Researcher: The target is major sperm protein from Panagrellus redivivus: MTSPRGSLRRSFITSTEFSVERRSLVSSYGEAATRAILVERFETKFPTPKNARTSAPPSMTRESFMPLTFPLTGMIEIVPKSSLVFNAPYDDKQLGRLKIMNTSGRAIGFAIKATNTKRLTITPDHGILQPKDSITIAVGCEAFRVGKDVRPDLLIVEWVSVPDGPSPTFRRLWLRQGDGRRKNITVLYNH

The starting minibinder is: MRKDLERLVNLAFDPDKFRAAERQLKRMIKKYPGLAENFAGFFRYINQEKHGYDYDEEDFIEFLQ

Here is the predicted structure of the unmutated complex.
């Protein structure tokens, strides 16, 4: 079961501190100007500390005394390769399918994120695939009111080799520690 | 701090450089630990707005220790 979206604790800063207008980040500015604006806003909100601050040393001891070893991340195949298509009408829930195939000789861990979690559900959204195994992912499209434009969404598939050793359960931190890979599948909505 | 922010933003805007962006974030958190959550929120915002990738709490565990 995946954790609920958003913070389990309220420790993360919400995006409102950096949000001017969503349109101003994507509309009339060039990318270089947008990057400069973001840097300036951060510095205005959070000035560089004057003192050489000593960090409170973390009292945490690393759980592992040996670093995890990640084999090279093997290849996968995804069907459909580039686009998953839903068709009108959208007055009832629809079900699409995404198949992930581990075409390599080593186990992988995978995870899937959707850019529109209010509309799209993914079951399961993570797991481990043994060599040569595949899994069919159920992609639910909730009913929604079709407006003037229906923008595509993305499914972002991530995967990484399972680290050496006994580890029967996928951990998202493997994606950062190993050679995590990503592939986008576009979700299209025909009218 | 400005140059670090500029590097972070430049890397984060490139979808093919997300691993380099993550390394830069980790460096900045070590350098300015009092701003760790602010850097994480900034990085989260950029990635969600540019790429639709929402870094959640599990994604940040490695960076916020």

All structures and outcomes here are computed, and no experiment confirms them.

What happens with tyrosine in place of the binder's Phe13, threonine in place of Phe42 and alanine in place of Glu62?

Modeller: The variant ranks far lower, with no reliable placement on the target. In the parent, Phe13 lies against target Glu31, Thr34, Arg35 and Leu38, while binder Phe42 meets target Phe18, Leu38 and Phe42. Threonine probably cannot fill that hydrophobic patch, but alanine also forfeits a hydrogen bond to target Gln177, so the cause is uncertain.

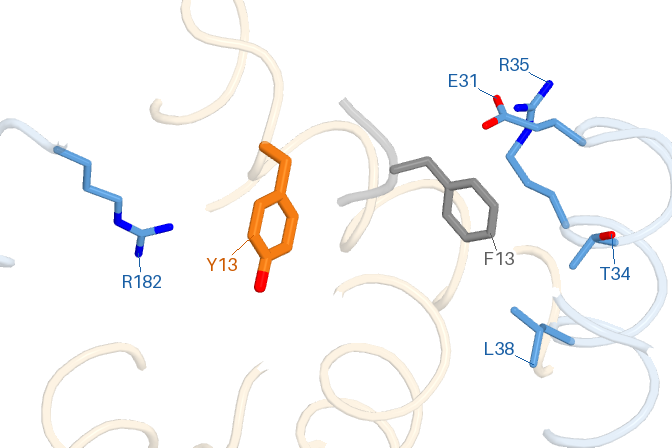
Tyrosine (orange) in place of Phe13 (gray), overlaid on the parent's pose near target Glu31, Thr34, Arg35 and Leu38 (blue). Each close-up shows one of several predicted models, with close polar atoms joined by dashes; the discussion ignores those that don't recur across predictions.

Researcher: How about leucine in place of Glu6, threonine in place of Arg19 and tyrosine in place of Ile46?

Modeller: That is a large predicted loss, and the binding position becomes uncertain. The parent's Glu6 rests on target Val39, Ile46 grazes target Leu38, and Arg19 hydrogen-bonds to the backbone of target Gly178. Threonine may be too short for that reach.

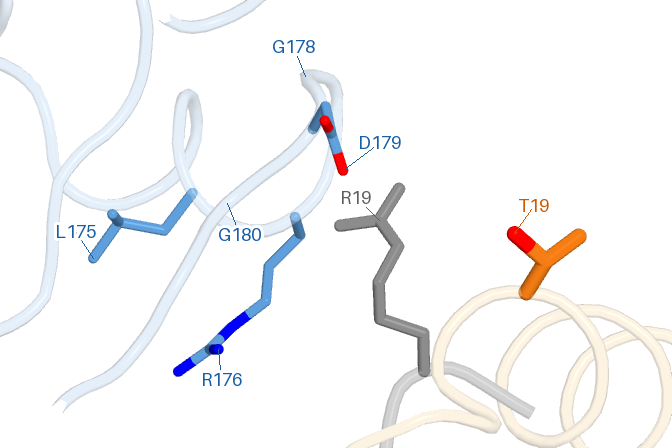
Threonine in place of Arg19, overlaid on the parent's pose near target Arg176, Gly178 and Asp179.

Researcher: And isoleucine in place of Met1, tyrosine in place of Phe18 and glutamate in place of Tyr55?

Modeller: This comes out far behind in the prediction, without a dependable complex. The parent's Met1 touches target Phe42 and Thr48, and its Phe18 touches target Arg182. Tyr55 lies against target Arg176 and hydrogen-bonds to Arg182. Glutamate suits arginines in charge but lacks the ring's broad surface, which may matter.

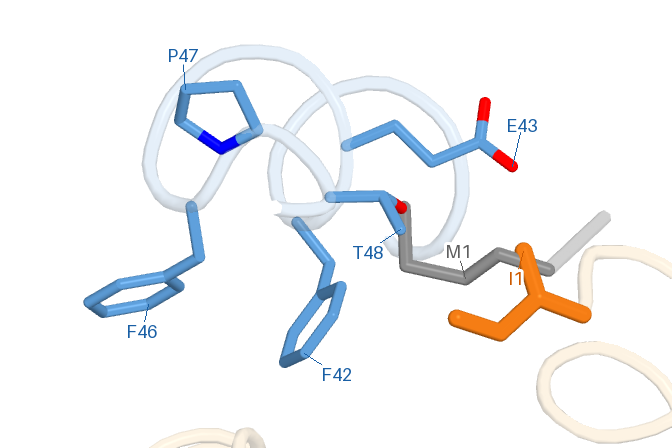
Isoleucine in place of Met1, near target Phe42, Glu43 and Thr48.

Researcher: What about methionine in place of Arg19, leucine in place of Glu22 and lysine in place of Arg44?

Modeller: By the model, it is much less likely to bind, and no clear pose emerges. Arg44 only brushes target Phe12, but Glu22 forms salt bridges with target Arg176 and Arg182. Hydrophobic residues at 19 and 22 can supply neither those bridges nor Arg19's hydrogen bond, plausibly leaving helix 2 poorly matched.

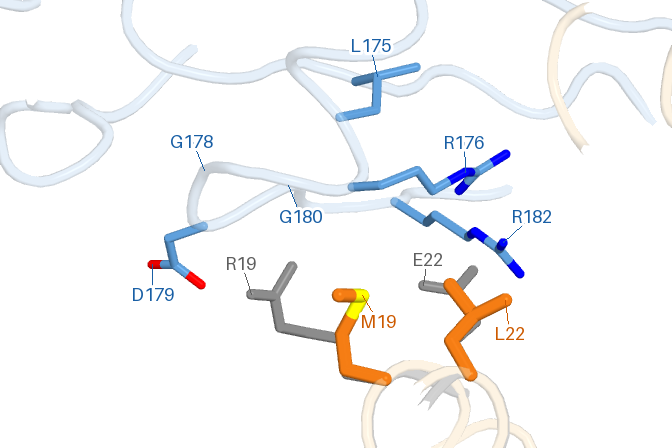
Methionine in place of Arg19 and leucine in place of Glu22, overlaid on the parent's pose near target Arg176, Gly178 and Arg182.

Researcher: Suppose we take tryptophan in place of Phe13, valine in place of Asn38 and tryptophan in place of Phe42.

Modeller: It underperforms badly in silico and finds no convincing position. The larger rings might crowd target Leu38, which both original phenylalanines touch. Valine, a weaker helix former than most aliphatic residues, also replaces an asparagine nestled against target Phe42 and Phe46.

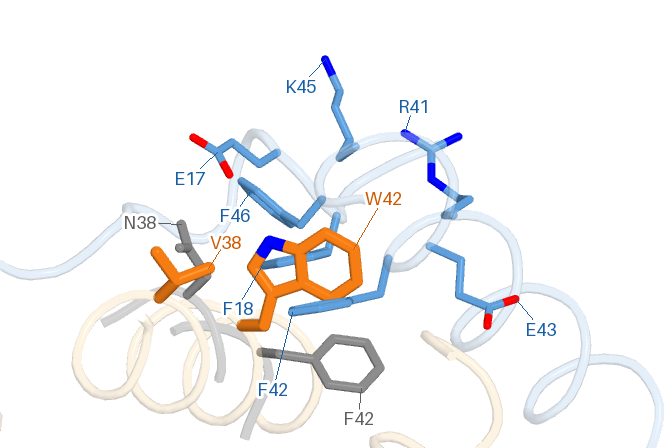
Tryptophan in place of Phe42 and valine in place of Asn38, overlaid on the parent's pose near target Phe18, Phe42 and Phe46.

Researcher: What does leucine in place of Phe42 do, with valine in place of Lys50 and lysine in place of Leu64?

Modeller: The ranking falls steeply, and the docking is unresolved. Leucine keeps binder position 42 hydrophobic but has no ring for the target's phenylalanines. Valine cannot keep Lys50's salt bridge to target Glu31, and lysine brings charge where Leu64 meets target Phe12. Any of these could contribute.

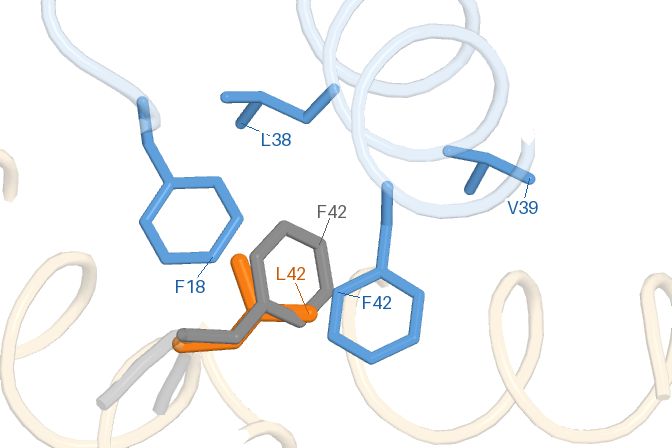
Leucine in place of Phe42, overlaid on the parent's pose near target Phe18, Leu38 and Phe42.

Researcher: And serine in place of Ala21, phenylalanine in place of Ile29 and arginine in place of Lys50?

Modeller: This also ranks far below the parent, with no trustworthy pose. The contacts don't explain it: Ala21 and Ile29 have no lasting target partners, and arginine retains the charge that pairs with target Glu31. Helix 2 might pack differently within the binder.

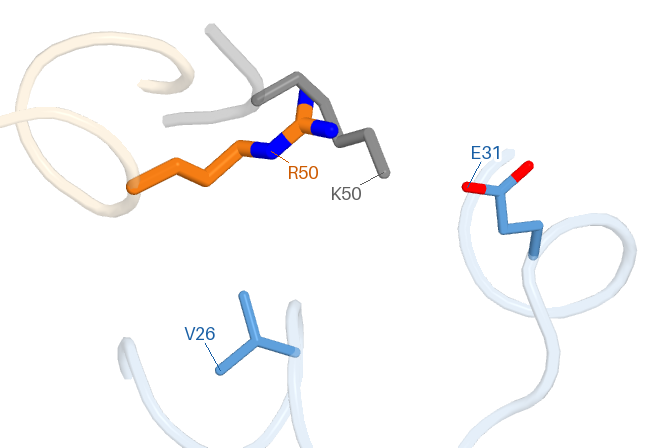
Arginine in place of Lys50, overlaid on the parent's pose near target Val26 and Glu31.

Researcher: How does tryptophan in place of Phe13 fare alongside alanine in place of Phe60 and aspartate in place of Leu64?

Modeller: The predicted loss is large, and the complex is poorly defined. Phe60 and Leu64, in helix 4, both cover target Phe12, which a methyl group and a carboxylate would probably do badly. Tryptophan at 13 remains a suspect too.

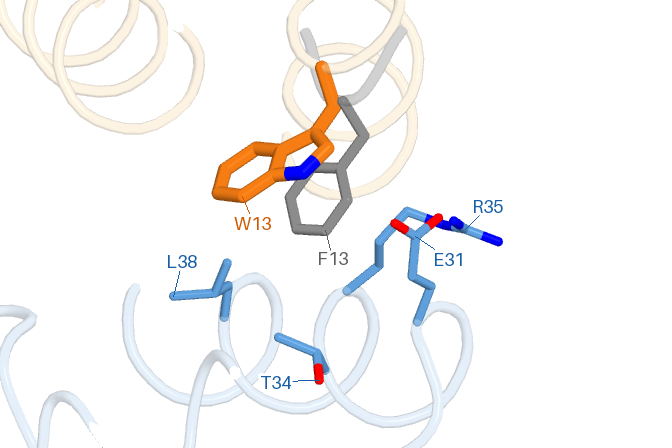
Tryptophan in place of Phe13, overlaid on the parent's pose near target Glu31, Thr34, Arg35 and Leu38.

Researcher: What about lysine in place of Arg19, arginine in place of Lys30 and phenylalanine in place of Tyr45?

Modeller: This variant ranks higher and becomes the parent. Lys19 keeps the hydrogen bond to target Gly178 and adds others to the backbone of Leu175 and Arg176, suggesting that its compact charged tip fits among the carbonyls. Arg30 reaches target Ala56, where Lys30 had no steady partner. Phe45 stays against target Ser15, Phe18, Ser19 and Leu25 but leaves Leu38. Elsewhere, binder Asp59 loses its salt bridge to target Lys113. The substitutions arrive together, so none earns sole credit.

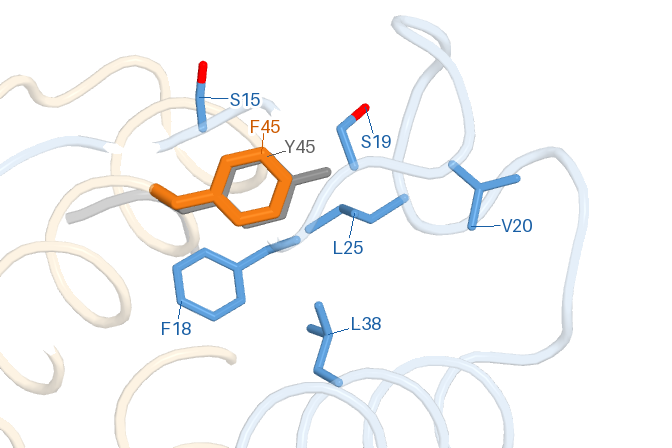
Phenylalanine in place of Tyr45, near target Ser15, Phe18, Ser19 and Leu25.

Researcher: From that parent, what about tryptophan in place of Phe18, leucine in place of Phe39 and glutamate in place of Asp59?

Modeller: It comes out behind in the prediction. Trp18 retains target Gly180, Arg181 and Arg182 as neighbours, and Leu39 still touches target Phe42. Glu59 keeps salt bridges to target Arg172 and Arg176, though its packing shifts from Arg176 to Leu173. Binder Lys19 swaps its backbone partners for target Asp179 and Gly180, ending up near Arg181, where repulsion may cost something.

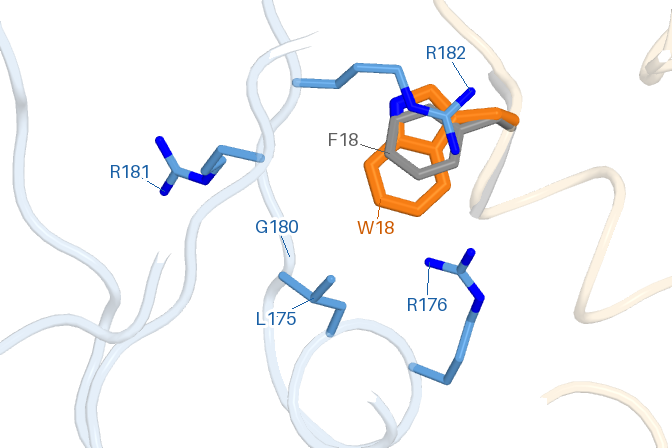
Tryptophan in place of Phe18, near target Gly180, Arg181 and Arg182.

Researcher: And serine in place of Asn10, leucine in place of Ile46 and leucine in place of Asp59?

Modeller: That underperforms heavily in silico, with no settled placement. Leucine cannot replace Asp59's salt bridges to target Arg172 and Arg176, a likely penalty. Serine may also miss Asn10's hydrogen bond to target Arg35, while Ile46 has little target contact to lose.

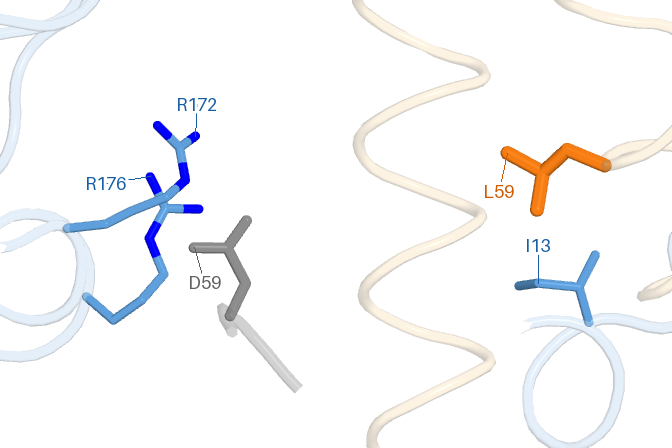
Leucine in place of Asp59, overlaid on the parent's pose near target Arg172 and Arg176.

Researcher: What follows from tyrosine in place of Met1, aspartate in place of Tyr53 and leucine in place of Asp54?

Modeller: The model rates it far less likely to bind and cannot place it reliably. Tyr53, in the loop after helix 3, lies against target Lys113, Ile156, Glu158 and Arg182, and hydrogen-bonds to Glu158, Arg172 and Arg176. Aspartate lacks that reach and could repel Glu158. Asp54 bonds to target Lys113 through its backbone, which leucine could in principle preserve. The effect of a ring at position 1 is unclear.

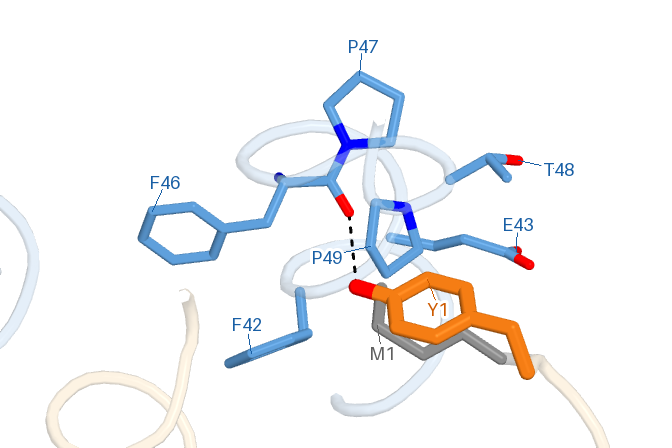
Tyrosine in place of Met1, near target Phe42, Thr48 and Pro49.

Researcher: How about tyrosine in place of Phe18, leucine in place of Ala40 and tyrosine in place of Glu62?

Modeller: This is a predicted gain, and the variant becomes the parent. Leu40 reaches target Ile13, whereas alanine only skimmed Phe12. Tyr62 gives up the hydrogen bond to target Gln177 but lies across Leu173, Arg176 and Gln177. The added hydrophobic contact plausibly helps, and binder Asp59 regains its bridge to target Lys113.

Tyr18 keeps only target Arg182, and since it also appears in a much lower-ranked variant, its contribution is uncertain. Binder Lys19 shifts to target Asp179 and Gly180, as it does alongside Trp18, so that shift alone does not explain either outcome.

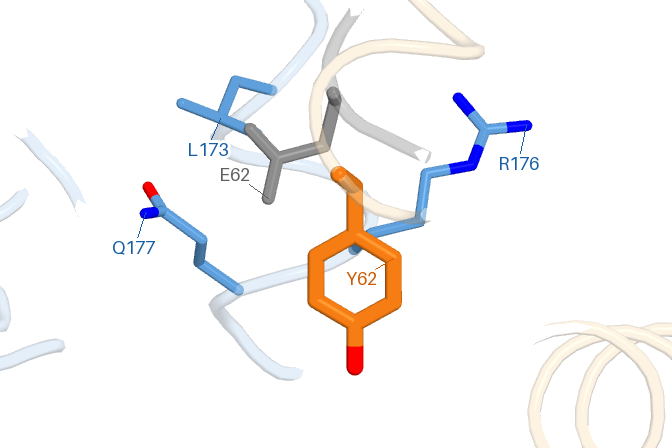
Tyrosine in place of Glu62, near target Leu173, Arg176 and Gln177.

Researcher: And glutamate in place of Lys3, isoleucine in place of Gln48 and glutamate in place of Asp59?

Modeller: It ranks far lower. Position 3 stays without a steady partner, and Ile48 just grazes target Ser15. Glu59 keeps the bridges to target Lys113, Arg172 and Arg176, but its longer side chain comes close to the like-charged Glu158. Binder Glu58 gains a bridge to target Arg171, while Glu49 loses its bridge to target Arg22 and Val9 leaves target Val39. Both Glu59 variants trail their parents, hinting that aspartate's length fits better, though neither isolates it.

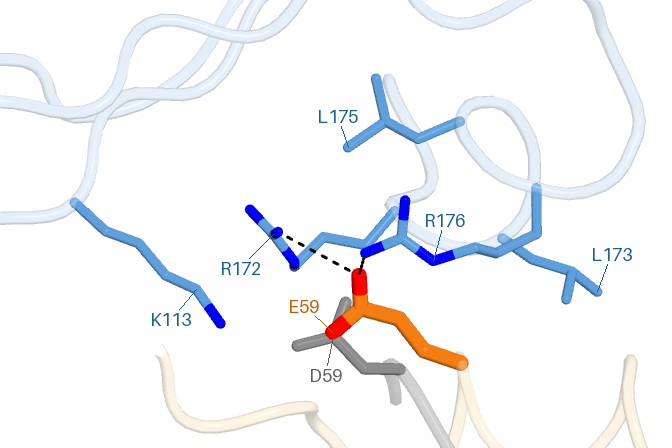
Glutamate in place of Asp59, near target Lys113, Arg172 and Arg176.

Researcher: What about arginine in place of Pro33, valine in place of Phe42 and asparagine in place of Tyr53?

Modeller: The variant falls far behind in the prediction, with no credible pose. Pro33 only brushes target Ala52, Ser55 and Ala56, though it may shape its loop. Valine removes the ring facing target Phe18 and Phe42. Asparagine is neutral yet short, like aspartate, so lost reach and packing at 53 could explain both results.

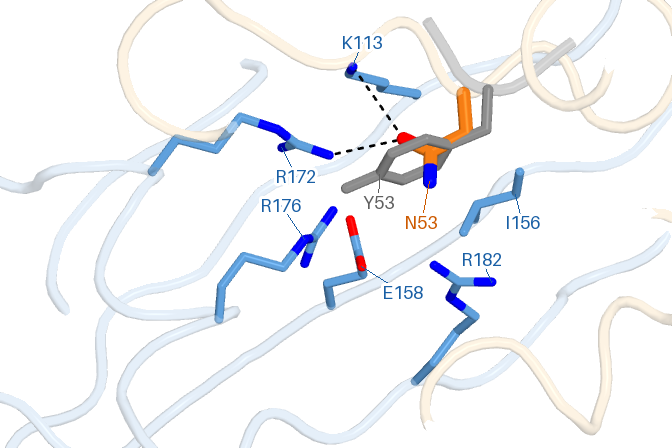
Asparagine in place of Tyr53, overlaid on the parent's pose near target Lys113, Ile156, Glu158 and Arg182.

Researcher: Which design is best overall?

Modeller: The one carrying Tyr18, Lys19, Arg30, Leu40, Phe45 and Tyr62 ranks far above the start and has a confidently predicted interface. Its sequence is: MRKDLERLVNLAFDPDKYKAAERQLKRMIRKYPGLAENFLGFFRFINQEKHGYDYDEEDFIYFLQ

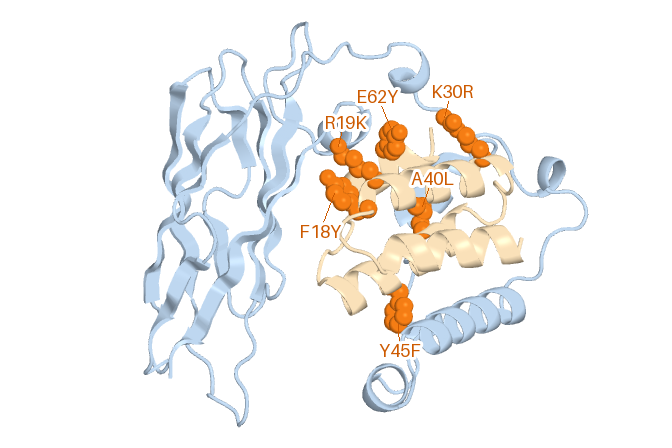
The final complex, with the target pale blue, the binder pale orange and side chains that differ from the start as orange spheres.

Researcher: What does this target want from a binder?

Modeller: The predictions favor phenylalanines at binder positions 13, 42 and 45, covering the surface around target Phe18, Leu38 and Phe42. They favor Tyr53 reaching toward target Ile156 and Glu158, with Glu22 and Asp59 answering target Arg176 and its basic neighbours. Lys19 near target Asp179, Lys50 by Glu31, Leu40 against Ile13 and Tyr62 across Leu173 complete the pattern.

They disfavor resizing the rings at binder positions 13 and 42, shortening Tyr53, lengthening Asp59, replacing salt-bridging residues with hydrophobic ones and putting charge at Leu64. Every substitution comes with others, so each single-position preference remains an inference.